Designing a minibinder against a bacterial deaminase domain

The surface this binder covers is a patchwork of loops, helices and a little strand, drawn from widely separated parts of the target's chain. The target is a CMP/dCMP-type deaminase domain-containing protein from Bacteria candidate phyla, and the sequence may be just one domain of it.

Target sequence: MNKPHLDFMKQACLLCDKSSCGYKVGCLAVRNGKVIAESFNKTLKGEKYCQNGTCIRKELGLSGGKDPDKVCTSHAEIGLIAYCAKKGIKLESSDIYCTTFPCYICSKALVQAGIGKLYYMSDYATNDGLRFFEASKIPIVKIKESVVWKK

Starting binder, 94 residues: MEEVFLEVLDEMKEKYEESEESNKSEDVEETREFMKKEVEKLEKLEKENPEEFPEEYKKFIKEVKAILDDDGDFDKMSIFNMMRRVFRILEKIQ

Predicted structure:
């Protein structure tokens, strides 16, 4: 695995640390060897959960991984796309690094954004969005986490 | 004491690398139980060295234990979440 891709994935992992959610996700967009956007799953402005130790999932009695849409945080991938839309940053043909494989909805959004390549580390359930990337002929590379931290 | 701490982290890293490719629920649960025993070693080390145990090590133990003992389902994402902390602290010490 080429070292620049490992370094970008490491940066995406470090973004996870910024998330206040127990289920931490980070992602990074890269174009021409430069980081053009960063995101992590975070609470929306004005949301009181996940900012001072309170958790909507615990109030609802939800298990980890169950009902992924019932969280107080916006998904890292949605936040990435929204940030680029807000700032006028072109995602088309960019390389995307996700610490977790994008969920079904996020996969569609990234494909529609016309990304050039997806790198990811951990599976997300059965990776249901895989077929969207394959149909659009967008390359997908899984990176072993142990390789990312190797010195 | 730091030497023992590093040895436990290396054991956690080696176990993860052995099982990283497996999707079997049995291997996930085996990894969870292994990691719990490793955390117990770190908790014992903390109790034996209360005045010299760095705050970063205490924070690491607390965070990893919270992941391992969570009431929710434990899956491969839980393992990845935990291992990011292991790799992060190894990088800081080394």
């Amino acid at each position: 695995m080429n070292k620049p891709h490992l370094d970008f994935m490491k940066q995406a992992c470090l973004l996870c640390d910024k998330s206040s959610c127990g289920y931490k996700v980070g992602c990074l967009a890269v174009r021409n060897g430069k980081v053009i956007a960063e995101s992590f799953n975070k609470t929306l402005k004005g949301e009181k959960y996940c900012q001072n130790g309170t958790c909507i999932r615990k109030e609802l009695g939800l298990s980890g991984g169950k009902d992924p849409d019932k969280v107080c945080t916006s998904h890292a991938e949605i936040g990435l796309i929204a940030y680029c839309a807000k700032k006028g940053i072109k995602l088309e043909s960019s390389d995307i690094y996700c610490t977790t494989f994008p969920c079904y909805i996020c996969s569609k959004a990234l494909v529609q954004a016309g990304i050039g390549k997806l790198y990811y580390m951990s599976d997300y359930a059965t990776n249901d969005g895989l077929r969207f990337f394959e149909a659009s002929k967008i390359p997908i590379v899984k990176i072993k986490e142990s390789v990312v931290w190797k010195k | 004491m730091e030497e023992v701490f590093l040895e436990v982290l290396d054991e956690m890293k080696e176990k993860y690398e052995e099982s990283e490719e497996s999707n079997k629920s049995e291997d996930v649960e085996e990894t969870r139980e292994f990691m719990k025993k490793e955390v117990e070693k770190l908790e014992k080390l903390e109790k034996e060295n209360p005045e010299e145990f760095p705050e970063e090590y205490k924070k690491f133990i607390k965070e990893v234990k919270a992941i391992l003992d969570d009431d929710g389902d434990f899956d491969k994402m839980s393992i990845f979440n935990m291992m990011r902390r292991v790799f992060r602290i190894l990088e800081k010490i080394q």

Structures and outcomes alike are computed, with a model's assessment of the interface standing in for measured binding. Each variant is made from, and compared with, the best design so far, called the reference. The starting binder is the first reference, and the model cannot place it on the target with confidence. Edits always refer to binder residues.

1. What happens when Y16F in helix 1 is combined with M77Q in helix 4? Prediction: the modelled interface holds level, and the reference stays. F16 rests against target E145, while Q77 meets target Y23 and hydrogen bonds to T100. These contacts bring no net gain, and the two edits cannot be judged separately.

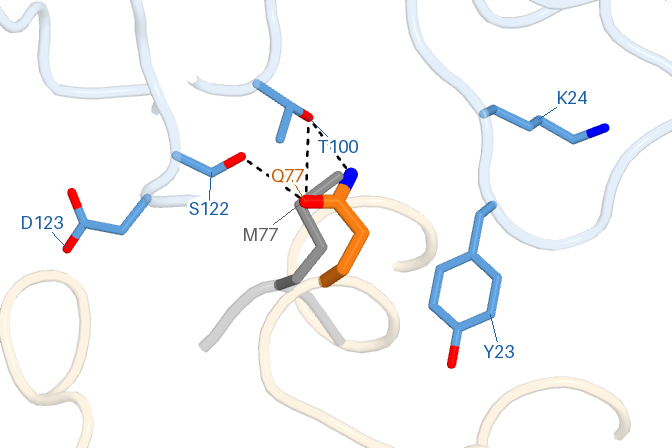
M77Q near target Y23 and T100, with the old side chain in gray, the new one in orange and target residues in blue. Each close-up shows one of several predicted models, with close polar atoms joined by dashes; the description keeps to bonds found in a majority of the models.

2. What about M77F, which puts an aromatic ring at the same position? Prediction: the modelled interface improves, and this variant becomes the reference. Where the methionine had no dependable placement, F77 nestles among target Y23, V25, T100 and Y124. A rigid, nonpolar ring probably suits this cluster of aromatic and methyl-bearing side chains.

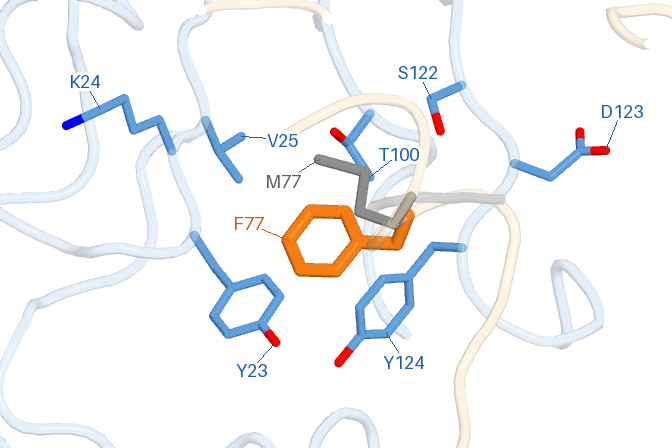
M77F with target Y23, V25, T100 and Y124.

3. How does the design respond to F87N, farther along helix 4? Prediction: the modelled interface deteriorates, so the edit is dropped. F87 lies against target E145 and W149, whereas with asparagine the binder has no reliable pose. A small polar amide is probably a poor substitute for a ring beside tryptophan.

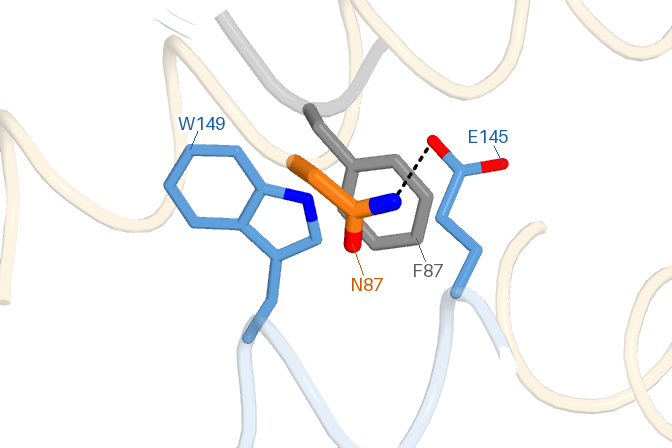
F87N with target E145 and W149.

4. What follows from R84S and E91K, which alter two charges on helix 4? Prediction: little changes in the modelled interface, and neither edit is kept. R84 packs against target C13 and C16 and forms salt bridges with D17 and E145; serine instead hydrogen bonds to E145. Position 91 still touches target W149, but its salt bridge with K10 becomes a meeting of like charges. Meanwhile binder F87 gains target S146, and binder R88 reaches W149 and the C13 backbone, which may offset the losses.

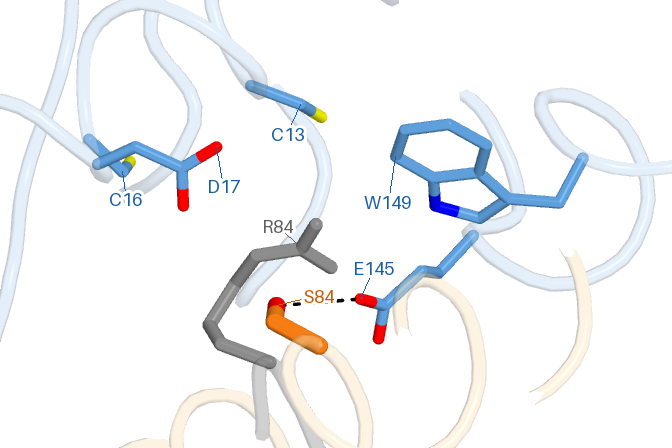
R84S with target C13, C16, D17 and E145.

5. Does E20F, a ring in place of an acid on helix 1, make a difference? Prediction: the modelled interface is about as good as before, and the reference stands. E20 leans on target K144 and hydrogen bonds to E145 and S146, while F20 finds no lasting partner. The pose shifts and some other polar contacts lapse, but binder E21 takes over the bonds to E145 and S146. The neighbouring glutamate appears able to stand in.

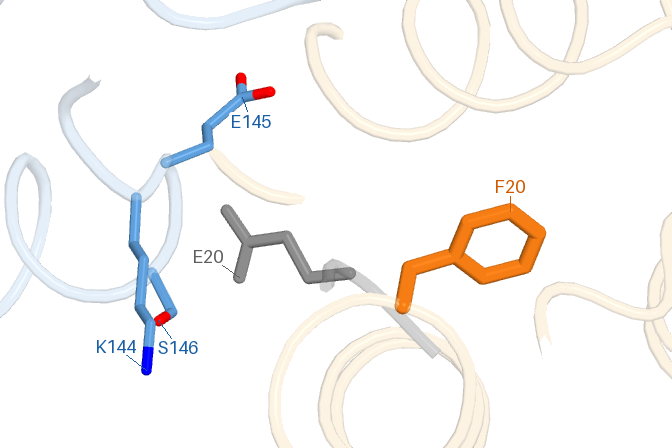
E20F with target K144, E145 and S146.

6. Where do N23Y, in a loop, and N81S, in helix 4, take the design? Prediction: the modelled interface deteriorates, and both edits are discarded. In the reference, binder N23 only grazes target D123, while N81 packs against target Y23 and hydrogen bonds to the K24 backbone. The variant cannot be placed confidently. Serine may be too short for that bond, but the new tyrosine could also be responsible.

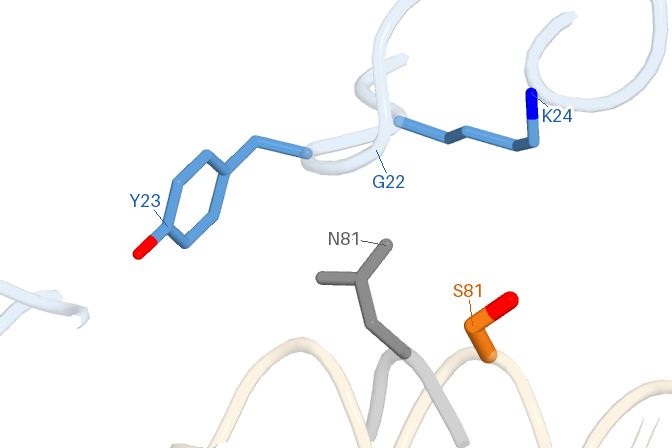
N81S with target G22, Y23 and K24.

7. How does I67M, an exchange of nonpolar residues in helix 3, fare? Prediction: it makes the modelled interface deteriorate and is left behind. I67 sits against target Y23, and with methionine the pose becomes uncertain. Branched isoleucine may offer the tyrosine a firmer surface than a flexible, unbranched chain does.

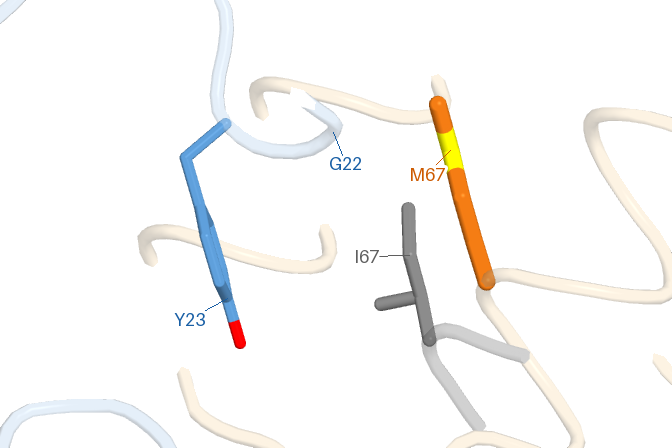
I67M with target G22 and Y23.

8. What does N81L do on its own? Prediction: the modelled interface deteriorates, leaving the reference in place. The asparagine's contacts with target Y23 and K24 give way to an unsettled pose. Leucine has a similar shape, but its side chain cannot hydrogen bond, which suggests that the polar link to the K24 backbone matters.

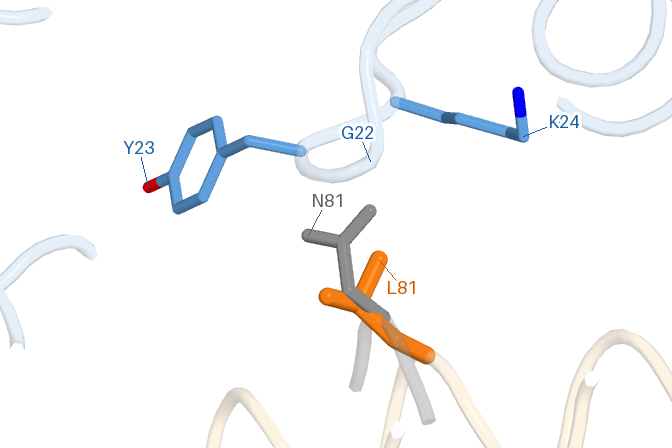
N81L with target G22, Y23 and K24.

9. And if F80G and N81Q are made side by side in helix 4? Prediction: the modelled interface improves greatly, and both edits enter the reference. F80 packs against target T99, M121, S122 and E145, whereas glycine merely brushes S122. Q81 retains the Y23 contact and the bond to the K24 backbone, and adds packing against K24. As the pose shifts, binder R84 gains hydrogen bonds to target S122 and the T99 backbone and packs against E145, while binder Y16, E17 and E20 give up contacts. Removing the ring may make room for the arginine, and the longer amide may suit the new pose, but neither edit can be credited alone.

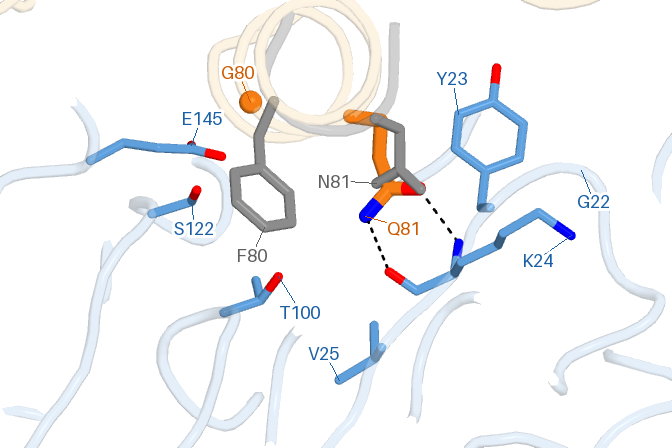
F80G and N81Q with target Y23, K24, S122 and E145.

10. What comes of D73N, which removes a charge from the loop before helix 4? Prediction: the modelled interface neither improves nor deteriorates appreciably, so aspartate stays. The salt bridge with target K66 disappears, but N73 still packs against that lysine and makes a backbone hydrogen bond with S63. The charge itself seems dispensable.

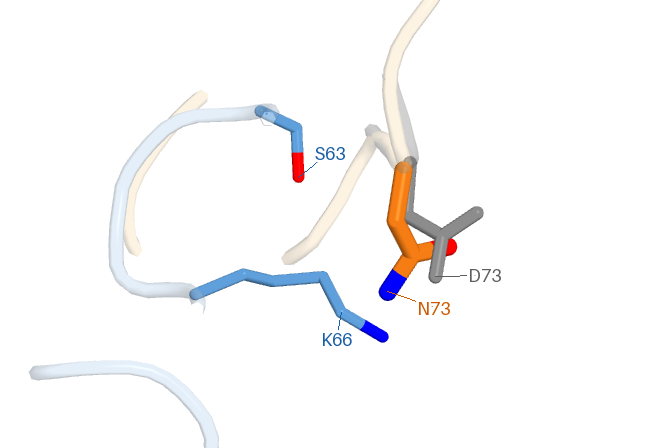
D73N with target S63 and K66.

11. How does F77Q play out in the current reference? Prediction: the modelled interface deteriorates, and phenylalanine is retained. Glutamine still touches target Y23, T100 and Y124, but misses V25 and G64. Binder I67 and D70 lose target Y23, and binder K76 loses D123, despite new contacts from binder Y16, E20 and S78. A slim polar chain apparently fills this site less well than the ring.

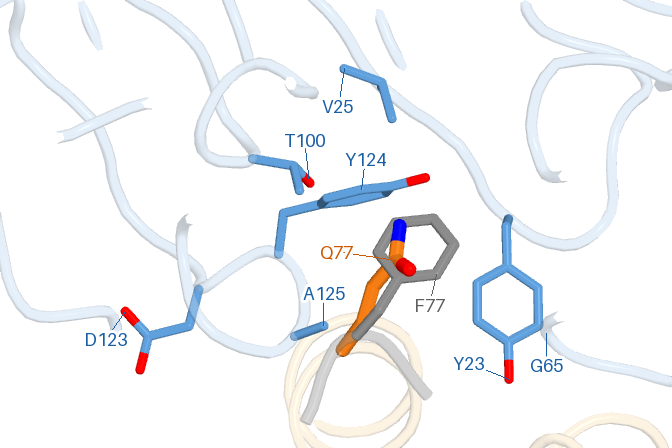
F77Q with target Y23, V25, T100 and Y124.

12. What is the effect of A66W, a large increase in size on helix 3? Prediction: the modelled interface improves, giving a new reference. Alanine makes no persistent contact, but tryptophan spreads across target G22, Y23, C55 and K58, and its backbone hydrogen bonds to K58. Binder F77 also gains target G65. The broad indole probably covers surface that a methyl group cannot reach.

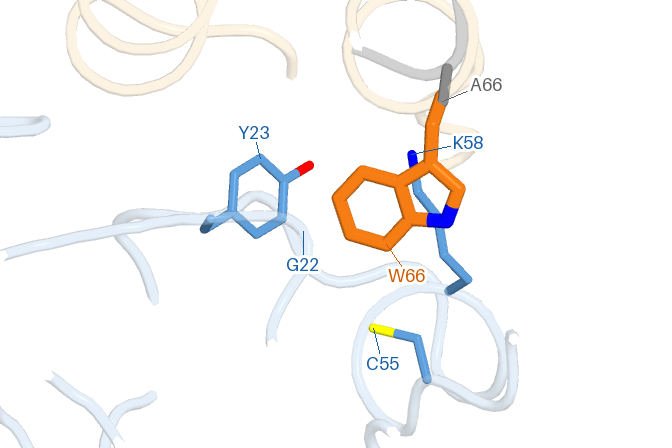
A66W with target G22, Y23, C55 and K58.

13. Does I93L, near the end of helix 4, change anything? Prediction: the modelled interface is essentially unchanged, and the edit is not adopted. Neither residue has a regular partner on the target, so exchanging these similar side chains plausibly matters little.

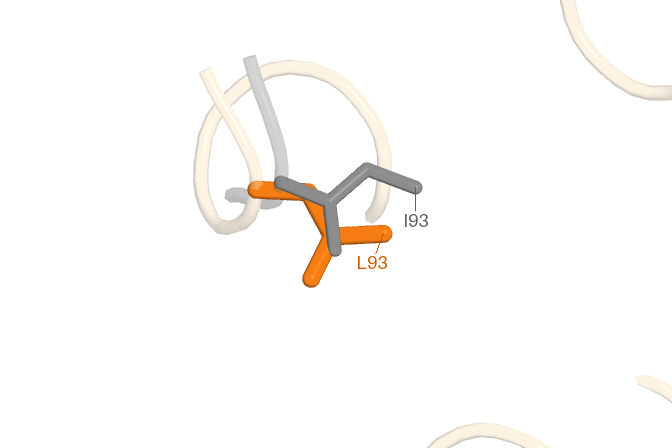
I93L, with no target residue close enough to be drawn.

14. What does F87N do now that the reference has changed? Prediction: the modelled interface deteriorates, and F87 remains. The ring contacts target E145, S146 and W149, while asparagine keeps only W149. Binder R85 gains target K24 and binder E91 forms a salt bridge with K10, evidently without making up the difference. The preference for the ring thus holds in both backgrounds.

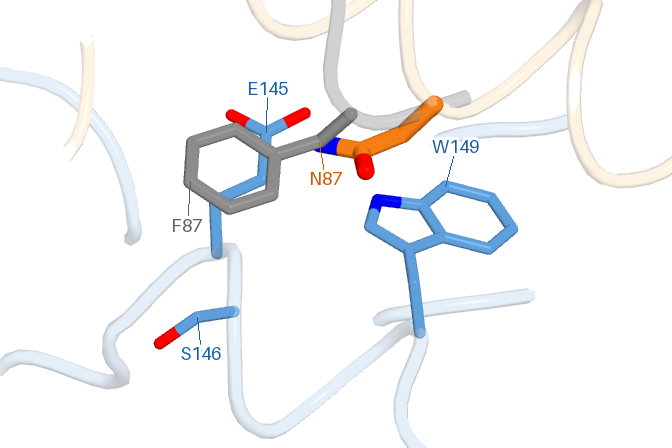
F87N with target E145, S146 and W149.

15. What if D75I makes the loop before helix 4 more hydrophobic? Prediction: the variant is set aside, because the modelled interface deteriorates. D75 hydrogen bonds to target S63 and touches A125, and isoleucine sustains neither contact. Binder F74 picks up A125, but binder I67 loses target Y23 and F77 loses G65. The aspartate may help position the loop and the residues on either side.

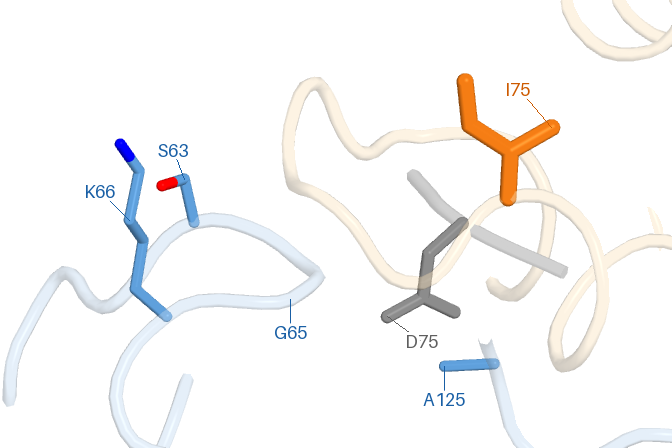
D75I with target S63 and A125.

16. How does the same loop respond to D73Y? Prediction: the modelled interface deteriorates, and the reference is unchanged. Tyrosine packs against target K66 but cannot form the aspartate's salt bridge. Since D73N also gives up that bridge at no clear cost, charge is unlikely to be the whole explanation. The ring may be too bulky, although the contacts do not establish this.

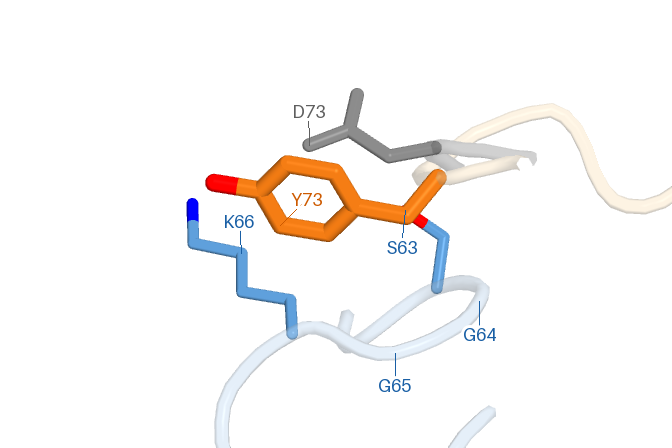
D73Y with target S63 and K66.

17. What results from M83F, in the middle of helix 4? Prediction: the modelled interface improves, and the edit is carried forward. Neither side chain contacts the target steadily, yet binder Y16 now packs against target E145 and hydrogen bonds to its backbone. The ring may adjust how the binder's helices sit together, but the contacts leave the cause open.

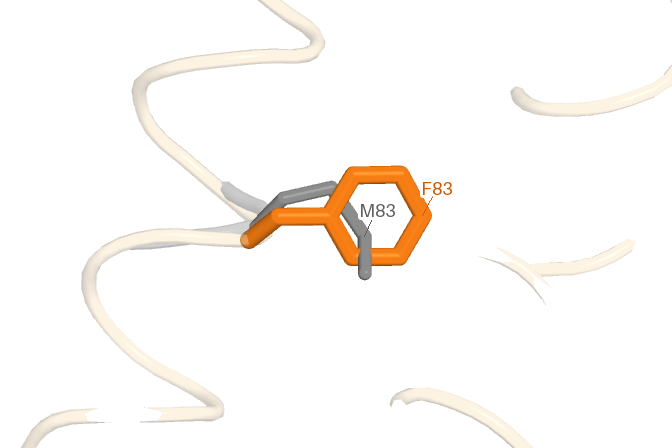
M83F, with no target residue near enough to be shown.

18. What about N49A, which shortens a loop side chain? Prediction: the modelled interface stays much the same, and so does the reference. Position 49 has no stable target contact with either residue. A hydrogen bond appears between binder E17 and target S146, without a clear benefit.

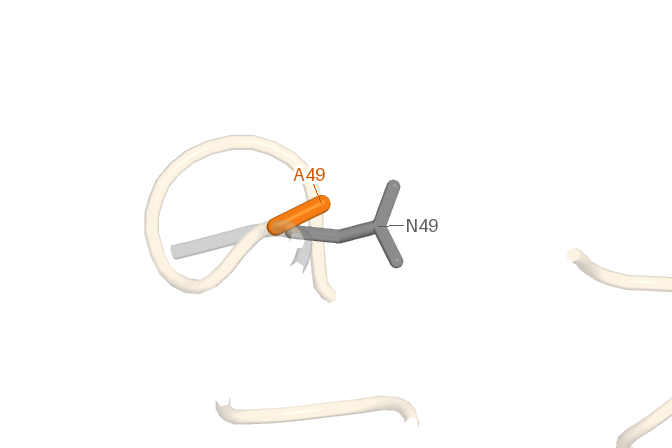
N49A, with no target residue within drawing range.

The best design overall is variant 17, which carries A66W, M77F, F80G, N81Q and M83F. Its predicted interface is confident and far better than that of the starting binder.

Final sequence: MEEVFLEVLDEMKEKYEESEESNKSEDVEETREFMKKEVEKLEKLEKENPEEFPEEYKKFIKEVKWILDDDGDFDKFSIGQMFRRVFRILEKIQ

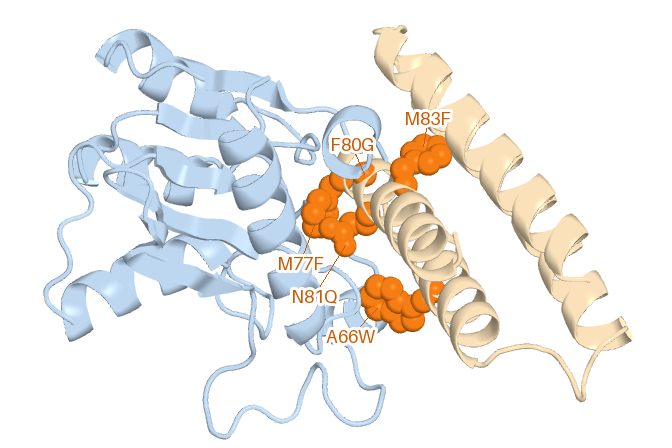
The whole final complex, with the target in pale blue, the binder in pale orange and side chains that differ from the start as orange spheres.

What, then, does this target want from a binder? The predictions favor aromatic side chains at three binder positions: F77 among target Y23, V25, T100 and Y124; W66 across target G22, Y23, C55 and K58; and F87 beside target W149. Isoleucine at binder position 67 adds to the packing around target Y23, and phenylalanine at 83 seems to help indirectly.

Between the rings, the predictions favor an amide at binder position 81 to bond with the target's K24 backbone, best as glutamine paired with glycine at 80. In the final model, binder R84 and R88 form salt bridges with target E145 and D17 respectively, although an earlier variant tolerates losing R84 alongside E91K. The loop facing target S63 and K66 does best with small polar residues: aspartate or asparagine at 73, and aspartate at 75.

The predictions argue against replacing the rings at 77 and 87 with amides, and against methionine at 67, leucine at 81, tyrosine at 73 and isoleucine at 75. They favor nonpolar bulk where the target offers a matching surface, and polar side chains where it offers hydrogen bonds.